# A nanobody against a Shewanella PapB/FocB regulator

Target sequence: MTNPRQMNYLLPGGESEKRFELLLSRTKIRSEAVIGALREIYVNGLPQDRAAARFGLDKSNLSRDMSKLEEVAATVEAIKEIDYCHLSERKILRVPVPQINPIPVK

Starting nanobody (VHH): QVQLVESGGGLVQPGGSLRLSCAASGFTIRYSIMTWVRQAPGKGPEWIATIISEYLIDYDDSTKGRFTISRDNAKNTLYLQMTSLKPEDTALYYCAKLNYYSDDFSISSIAYRGPGTQVTVSS

The two are predicted to dock like this:
């Protein structure tokens, strides 16, 4: 409950542009320098200290903004967990396996 | 070296449509906070819309539903599609690159702007 594992929902260097932009849209971060630094960290894998230096940002302020984005990611994962449990319950109860017959070759 | 050049303005009748373009050079529009602003003669600047990404677009209430901001990242070009134009939309329209975006738009947030393109809505 406490702690460091919750801060690992984002994958530095492993986030797509699209996922990064969606998560960002749910924060209040609106500085071009901060957005640029966060993109370099999460999409392109630049280490935090180098991103802070490149964009002229204070490291502890950048770290707080990273935590804001991680909070959004954590919320997304919590929602997906609820949705997965709901769908799994429905599948267990009654969805027949679809049969796919070959369609005649055109 | 940063340059913004608007085009597509002109004279249009009430109820008409117009698409403005803003060609950007010297920076990558995809990674920028871009905005449209208009200014009628003798009036202060009026914010229209800002785009940060496909998922983060904000509009002023007065033009919401009639005006659409978009961009083509491959062409490095920002657009404003205007529909249902009214005489009060007559103004000089310019695009701008912002350092920062806030709910309380201020021209001090503009890093660069273009010279603008005139839109005149008249019978």
């Amino acid at each position: 409950m406490t702690n460091p594992r919750q801060m690992n929902y984002l994958l530095p260097g492993g986030e797509s542009e699209k996922r990064f932009e969606l998560l960002l849209s749910r924060t209040k971060i609106r500085s071009e320098a901060v957005i640029g630094a966060l993109r370099e960290i999460y999409v392109n894998g630049l280490p935090q200290d180098r991103a802070a230096a490149r964009f002229g940002l204070d490291k502890s302020n950048l770290s707080r903004d990273m935590s804001k984005l991680e909070e959004v990611a954590a919320t997304v994962e919590a929602i997906k967990e609820i949705d997965y449990c709901h769908l799994s319950e429905r599948k267990i109860l009654r969805v027949p396996v679809p049969q796919i017959n070959p369609i005649p070759v055109k | 070296q940063v340059q913004l050049v608007e085009s597509g303005g002109g004279l249009v009748q009430p109820g008409g449509s117009l698409r403005l373009s803003c060609a950007a050079s010297g920076f990558t529009i995809r990674y920028s906070i871009m905005t449209w602003v208009r200014q009628a003669p003798g009036k202060g600047p009026e914010w229209i819309a800002t785009i940060i990404s496909e998922y983060l677009i904000d509009y002023d209430d007065s033009t919401k539903g009639r005006f659409t901001i978009s961009r083509d990242n491959a062409k490095n070009t920002l657009y404003l599609q205007m529909t249902s134009l009214k005489p009060e939309d007559t103004a000089l329209y310019y695009c701008a690159k912002l350092n920062y975006y806030s709910d309380d738009f201020s021209i001090s947030s503009i890093a660069y702007r273009g010279p603008g393109t005139q839109v005149t809505v008249s019978s």

The target is a PapB/FocB family transcriptional regulator of fimbrial expression from Shewanella. Nothing here has been assayed: the structures and all effects on binding are a model's predictions. Numbering is sequential along each chain, and residues belong to the nanobody unless marked as the target's.

At the start, CDR1 and CDR2 lie against a helical surface bearing target E17, K18, E21, L22, S25 and R39. CDR3 makes backbone hydrogen bonds with target R30 and E32, where a loop enters a helix, and K97 forms a salt bridge with target E32. Each round tests several swaps on the baseline, the best design so far.

## CDR3 at the loop-to-helix junction

Round 1 combines D58E, L98E and Y100P. D58 has no steady contact, L98 grazes target E32, and Y100 grazes target R30 and S31. The set is predicted to be strongly deleterious. No reliable complex emerges, so contacts cannot show which swap is responsible.

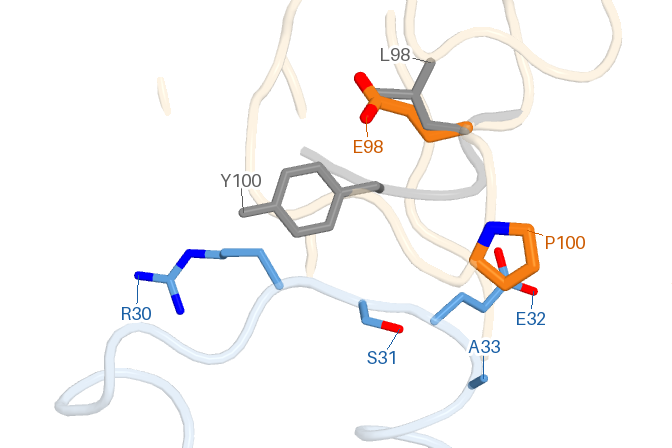
Y100P and L98E near target R30, S31, E32 and A33, with old side chains gray, new ones orange and target residues blue. The close-ups each come from a single predicted structure, whose polar contacts are dashed; the text follows the consensus of the predictions, so the two can differ.

Round 2 joins the same L98E and Y100P to S53T, whose serine rests on target E21. This combination is predicted to be beneficial and becomes the baseline. T53 and E98 keep their predecessors' contacts, but the pose shifts. P100 packs against target E32, and its backbone hydrogen-bonds with target S31, E32 and A33, replacing the backbone bonds of N99 and Y101. The I33 backbone also gains a bond to target E32. Proline may hold CDR3 in a shape that suits the junction, although round 1 shows that it does not guarantee a gain.

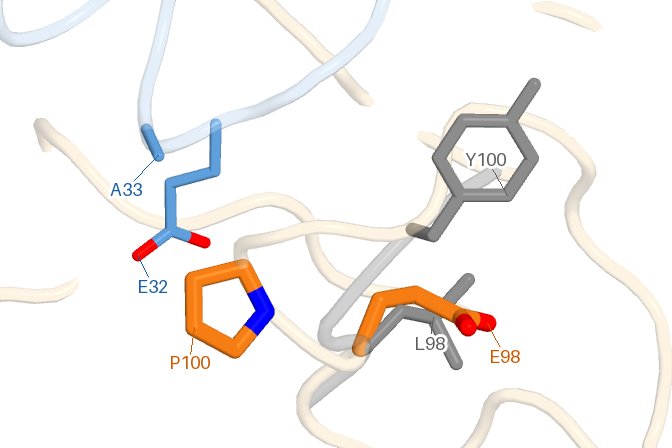
Y100P and L98E beside target E32 and A33.

## CDR1 and CDR2 on the helical face

Round 3 tries R30K and L56N. The nanobody's R30 forms salt bridges with target E17 and E21, close to the like-charged target R39, while L56 lies on target S25 and R30. The pair is predicted to be neutral and is not kept. Both new side chains make only glancing contact, and I52 settles against target R30. That packing, with less repulsion from target R39, may offset the lost bridges.

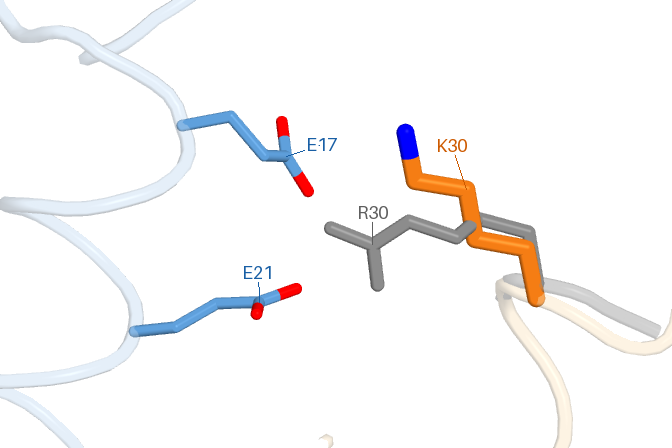
R30K beside target E17 and E21.

Round 4 brings Y31N, I33E and Y55F. Y31 leans on target R39, I33 on target E32, and Y55 on target K18, E21 and L22. Together the swaps are predicted to be strongly deleterious, leaving no dependable binding geometry. A carboxylate next to target E32 is a plausible cause, though the loss of the Y31 ring or the Y55 hydroxyl could contribute.

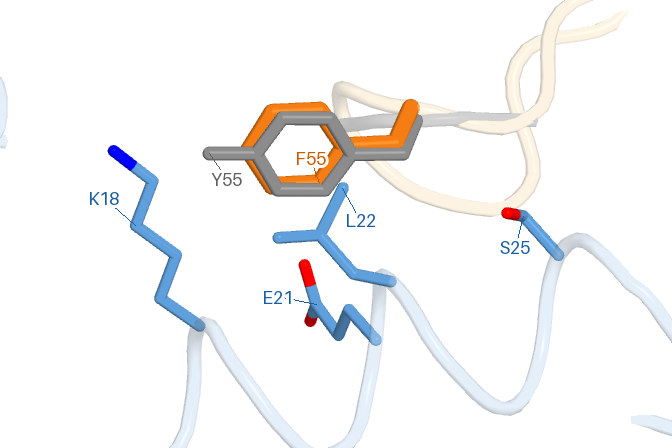
Y55F among target K18, E21, L22 and S25.

In round 5, I33P, T53I and L56D replace residues that touch, respectively, target E32, target E21, and target S25 and R30. The predicted effect is strongly deleterious, and the nanobody cannot be placed with confidence. Proline has no amide hydrogen and may break the backbone bond to target E32, but the larger isoleucine and the added charge are also suspects.

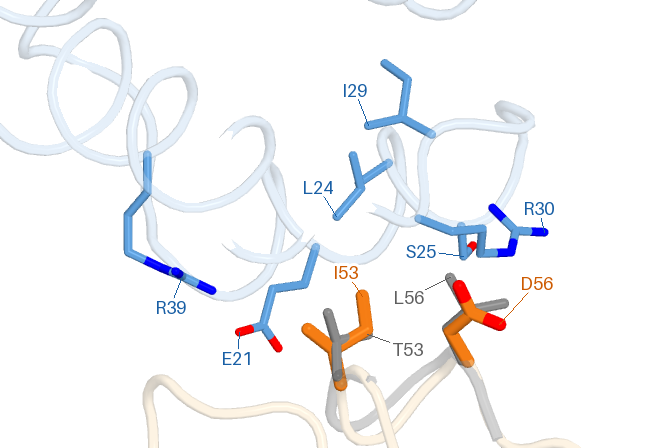
L56D and T53I near target E21, L24, S25 and R30.

## Around target R30 and E21

Round 6 makes D104E and F105P. D104 has no lasting contact, and F105 lies against target R30. The swaps are predicted to be beneficial, and both are carried forward. P105 still meets target R30, E104 finds no steady partner, and D103 loses its packing on that arginine. These contacts do not explain the gain; a stiffer CDR3 is one possibility.

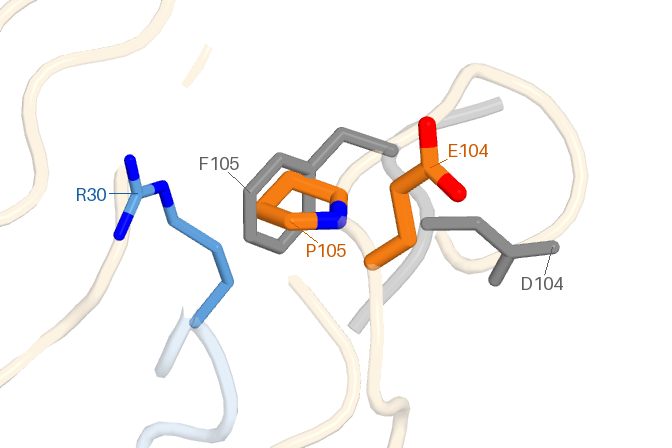
F105P and D104E beside target R30.

Round 7 tests T53R, E54H and P100Y. T53 touches target E21, the E54 backbone hydrogen-bonds to it, and P100 bonds along target S31 to A33. The trio is predicted to be strongly deleterious and yields no credible complex. Arginine may be too bulky here despite its complementary charge, and tyrosine, acceptable in the starting design, may not suit the shifted pose.

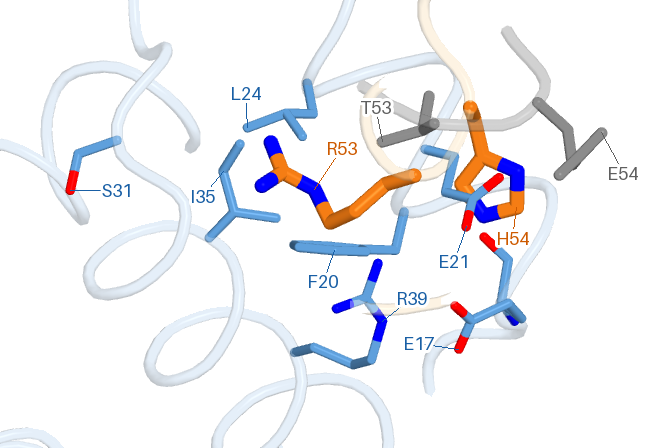
T53R and E54H near target E17, E21, L24 and R39.

Round 8 pairs T53S, at the contact with target E21, with S102G, where serine brushes target R30 and S31. These small changes are predicted to be strongly deleterious, with no well-defined pose. Glycine may loosen CDR3, or the current arrangement may depend on the threonine methyl group.

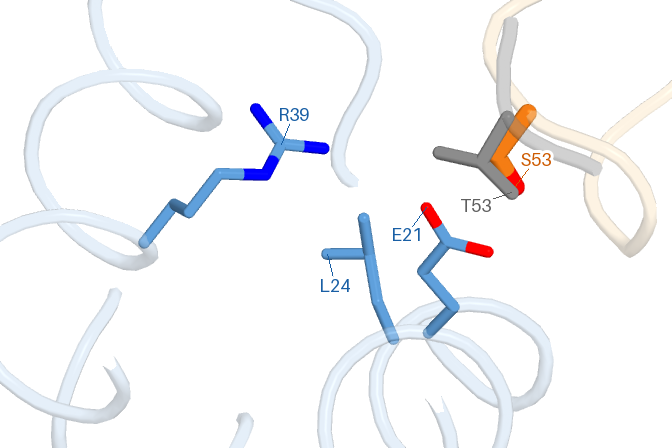
T53S beside target E21, L24 and R39.

## The aromatic contacts and the middle of CDR3

Round 9 introduces Y55W and D103R. Y55 covers target K18, E21 and L22, whereas D103 only skims target R30 and S31. The result is predicted to be deleterious. W55 keeps the same neighbors and R103 gains a salt bridge with target D65, so the contacts give no clear reason. An added ion pair need not improve a design.

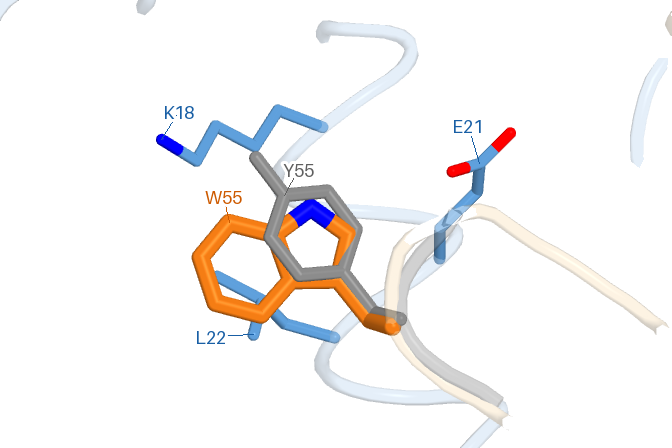
Y55W against target K18, E21 and L22.

Round 10 makes Y101M and, at the lightly engaged D103, D103Q. Y101 rests on target A33 and L57 and hydrogen-bonds to the backbone of target F55. The change is predicted to be neutral, and the baseline stands. M101 retains only target A33, P100 loses its bonds to target S31 and E32, and P105 its packing on target R30. New backbone bonds from S102 and Q103 to target S31 may compensate.

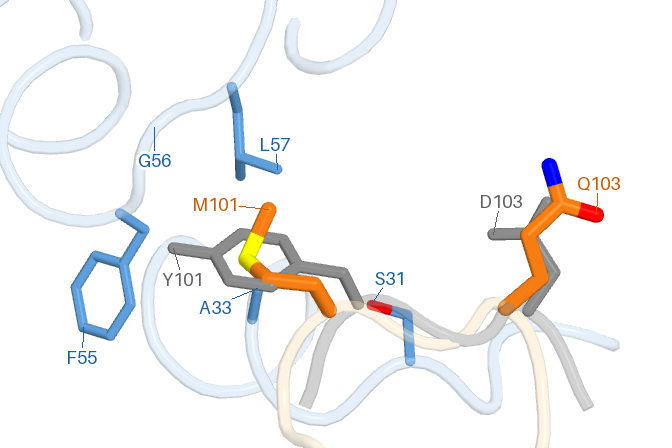
Y101M and D103Q near target S31, A33, F55 and L57.

Round 11 combines R30H, P100S and D103W, altering the bridges to target E17 and E21, the residue bonded to target S31 through A33, and a light contact with the target loop. It is predicted to be strongly deleterious, and no trustworthy pose results. Histidine is shorter than arginine and mostly uncharged, and serine lacks proline's rigidity, so two attachment points may weaken at once. The bulk of tryptophan could also matter.

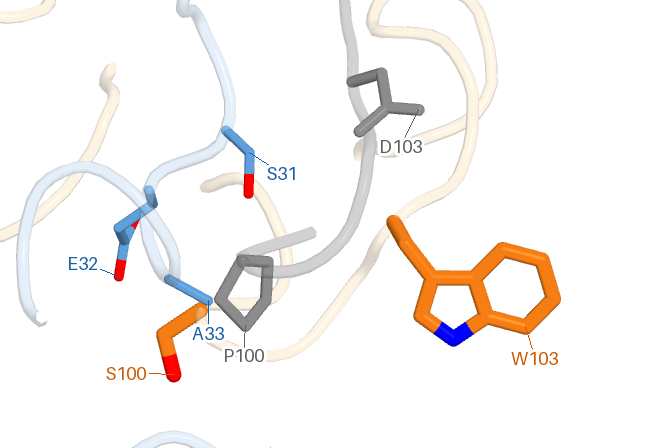
P100S and D103W beside target S31, E32 and A33.

## Side chains flanking the target loop

Round 12 tries L56M and S102A. L56 sits on target S25 and R30, and S102 lightly touches target R30 and S31. Predicted to be beneficial, the pair enters the baseline. M56 keeps leucine's partners and also reaches target L24, while A102 stays peripheral. The E54 bond to target E21 and the P105 packing on target R30 are lost. Flexible methionine may fit the helix surface better, though alanine could share the credit.

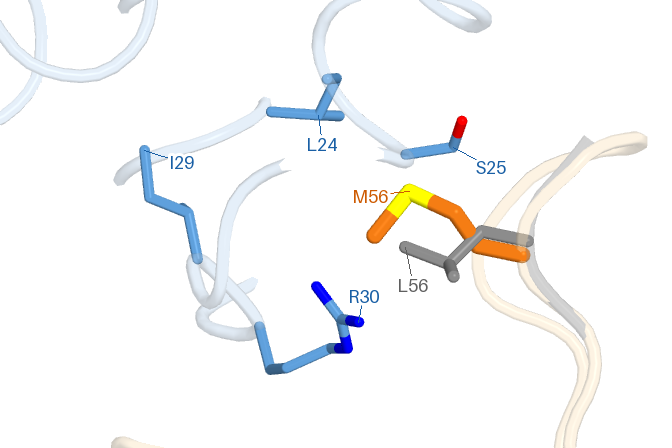
L56M among target L24, S25, I29 and R30.

Round 13 tests I33E and D103L. I33 meets target E32 through both packing and a backbone bond, and D103 grazes the target loop. The swaps are predicted to be strongly deleterious, without a reliable complex. As in round 4, repulsion between E33 and target E32 is a reasonable inference, but neither round isolates it.

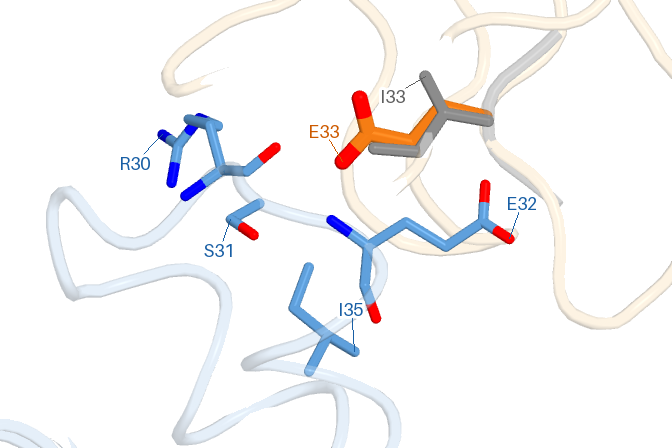
I33E near target R30, S31, E32 and I35.

Round 14 replaces the same two residues through I33N and D103S. This version is predicted to be neutral and is not retained. N33 preserves the contacts with target E32 and adds a hydrogen bond to the backbone of target R30. S103 remains marginal, and Y101 gains packing on target L57. Position 33 thus appears to accept an uncharged polar side chain.

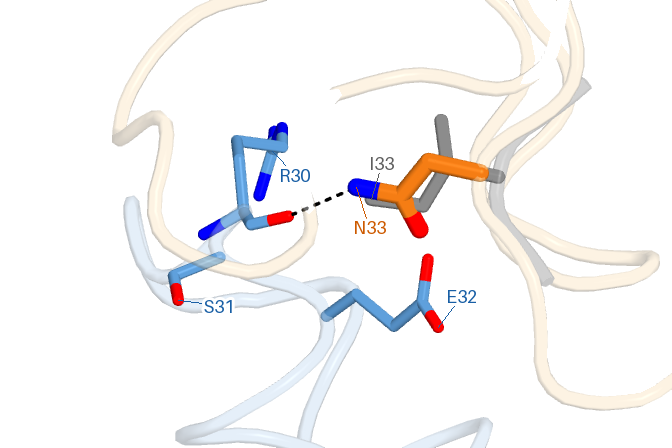
I33N beside target R30, S31 and E32.

Round 15 repeats I33N and D103S and adds D58E, where aspartate has no stable partner. The prediction is again neutral, leaving the baseline unchanged. N33 behaves as before, and the longer E58 forms a salt bridge with target R30 for no evident gain, perhaps because water competes for both charges. D58E is tolerated here, so the loss in round 1 probably depends on its context.

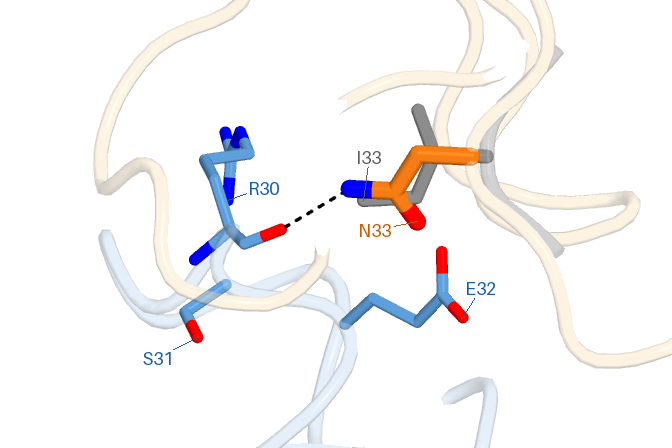
I33N with target R30, S31 and E32.

Round 16 makes M56W and E104D. M56 lies across target L24, S25 and R30, and E104 just reaches target R30. The pair is predicted to be deleterious. D104 loses that light contact, while W56 spreads onto target K28 and I29, and E54, D58 and Y101 gain interactions. The wider contact does not explain the decline; the indole may fit awkwardly, or CDR3 may prefer glutamate at 104.

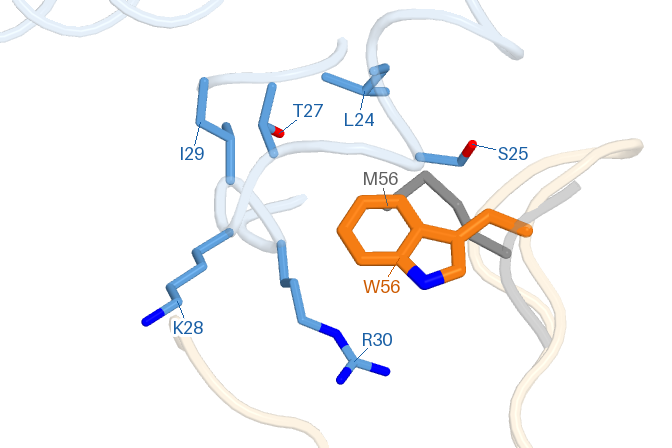
M56W among target L24, S25, K28, I29 and R30.

## The interface as a whole

The best design comes from round 12. It carries S53T, L56M, L98E, Y100P, S102A, D104E and F105P, and is predicted to be far better than the start, with a confidently modelled interface.

Final nanobody: QVQLVESGGGLVQPGGSLRLSCAASGFTIRYSIMTWVRQAPGKGPEWIATIITEYMIDYDDSTKGRFTISRDNAKNTLYLQMTSLKPEDTALYYCAKENPYADEPSISSIAYRGPGTQVTVSS

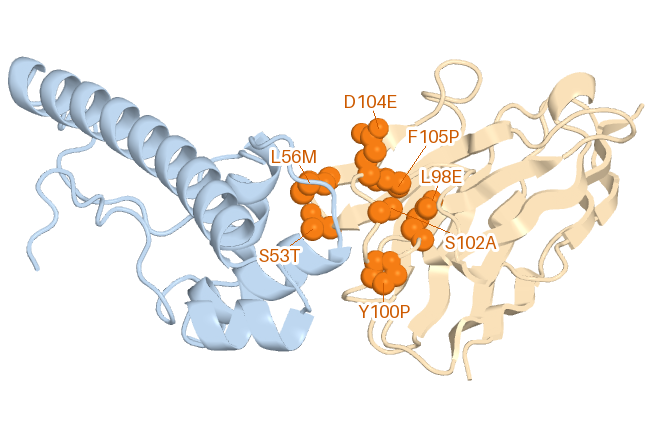
The final complex, with the target pale blue, the nanobody pale orange and the side chains that differ from the start as orange spheres.

At the target's loop-to-helix junction, the predictions favor backbone recognition, with proline at 100 bonding along target S31 to A33. K97 supplies a positive charge for target E32, and position 33 meets the same glutamate with uncharged isoleucine or asparagine. Y101 covers target A33, although methionine is tolerated alongside D103Q.

On the helical face, the favored design has compact threonine at 53, tyrosines at 31 and 55, and flexible, hydrophobic methionine at 56. The nanobody's R30 pairs with target E17 and E21, though lysine is tolerated alongside L56N. Near target R30, E104 and P105 are favored as a pair.

Because the swaps come in groups, the cautions are tentative. The predictions disfavor designs with an acid or proline at 33, bulk at 53, tryptophan at 55 or 56, or a CDR3 loosened at 100 or 102, and they do not reliably reward extra salt bridges at the rim.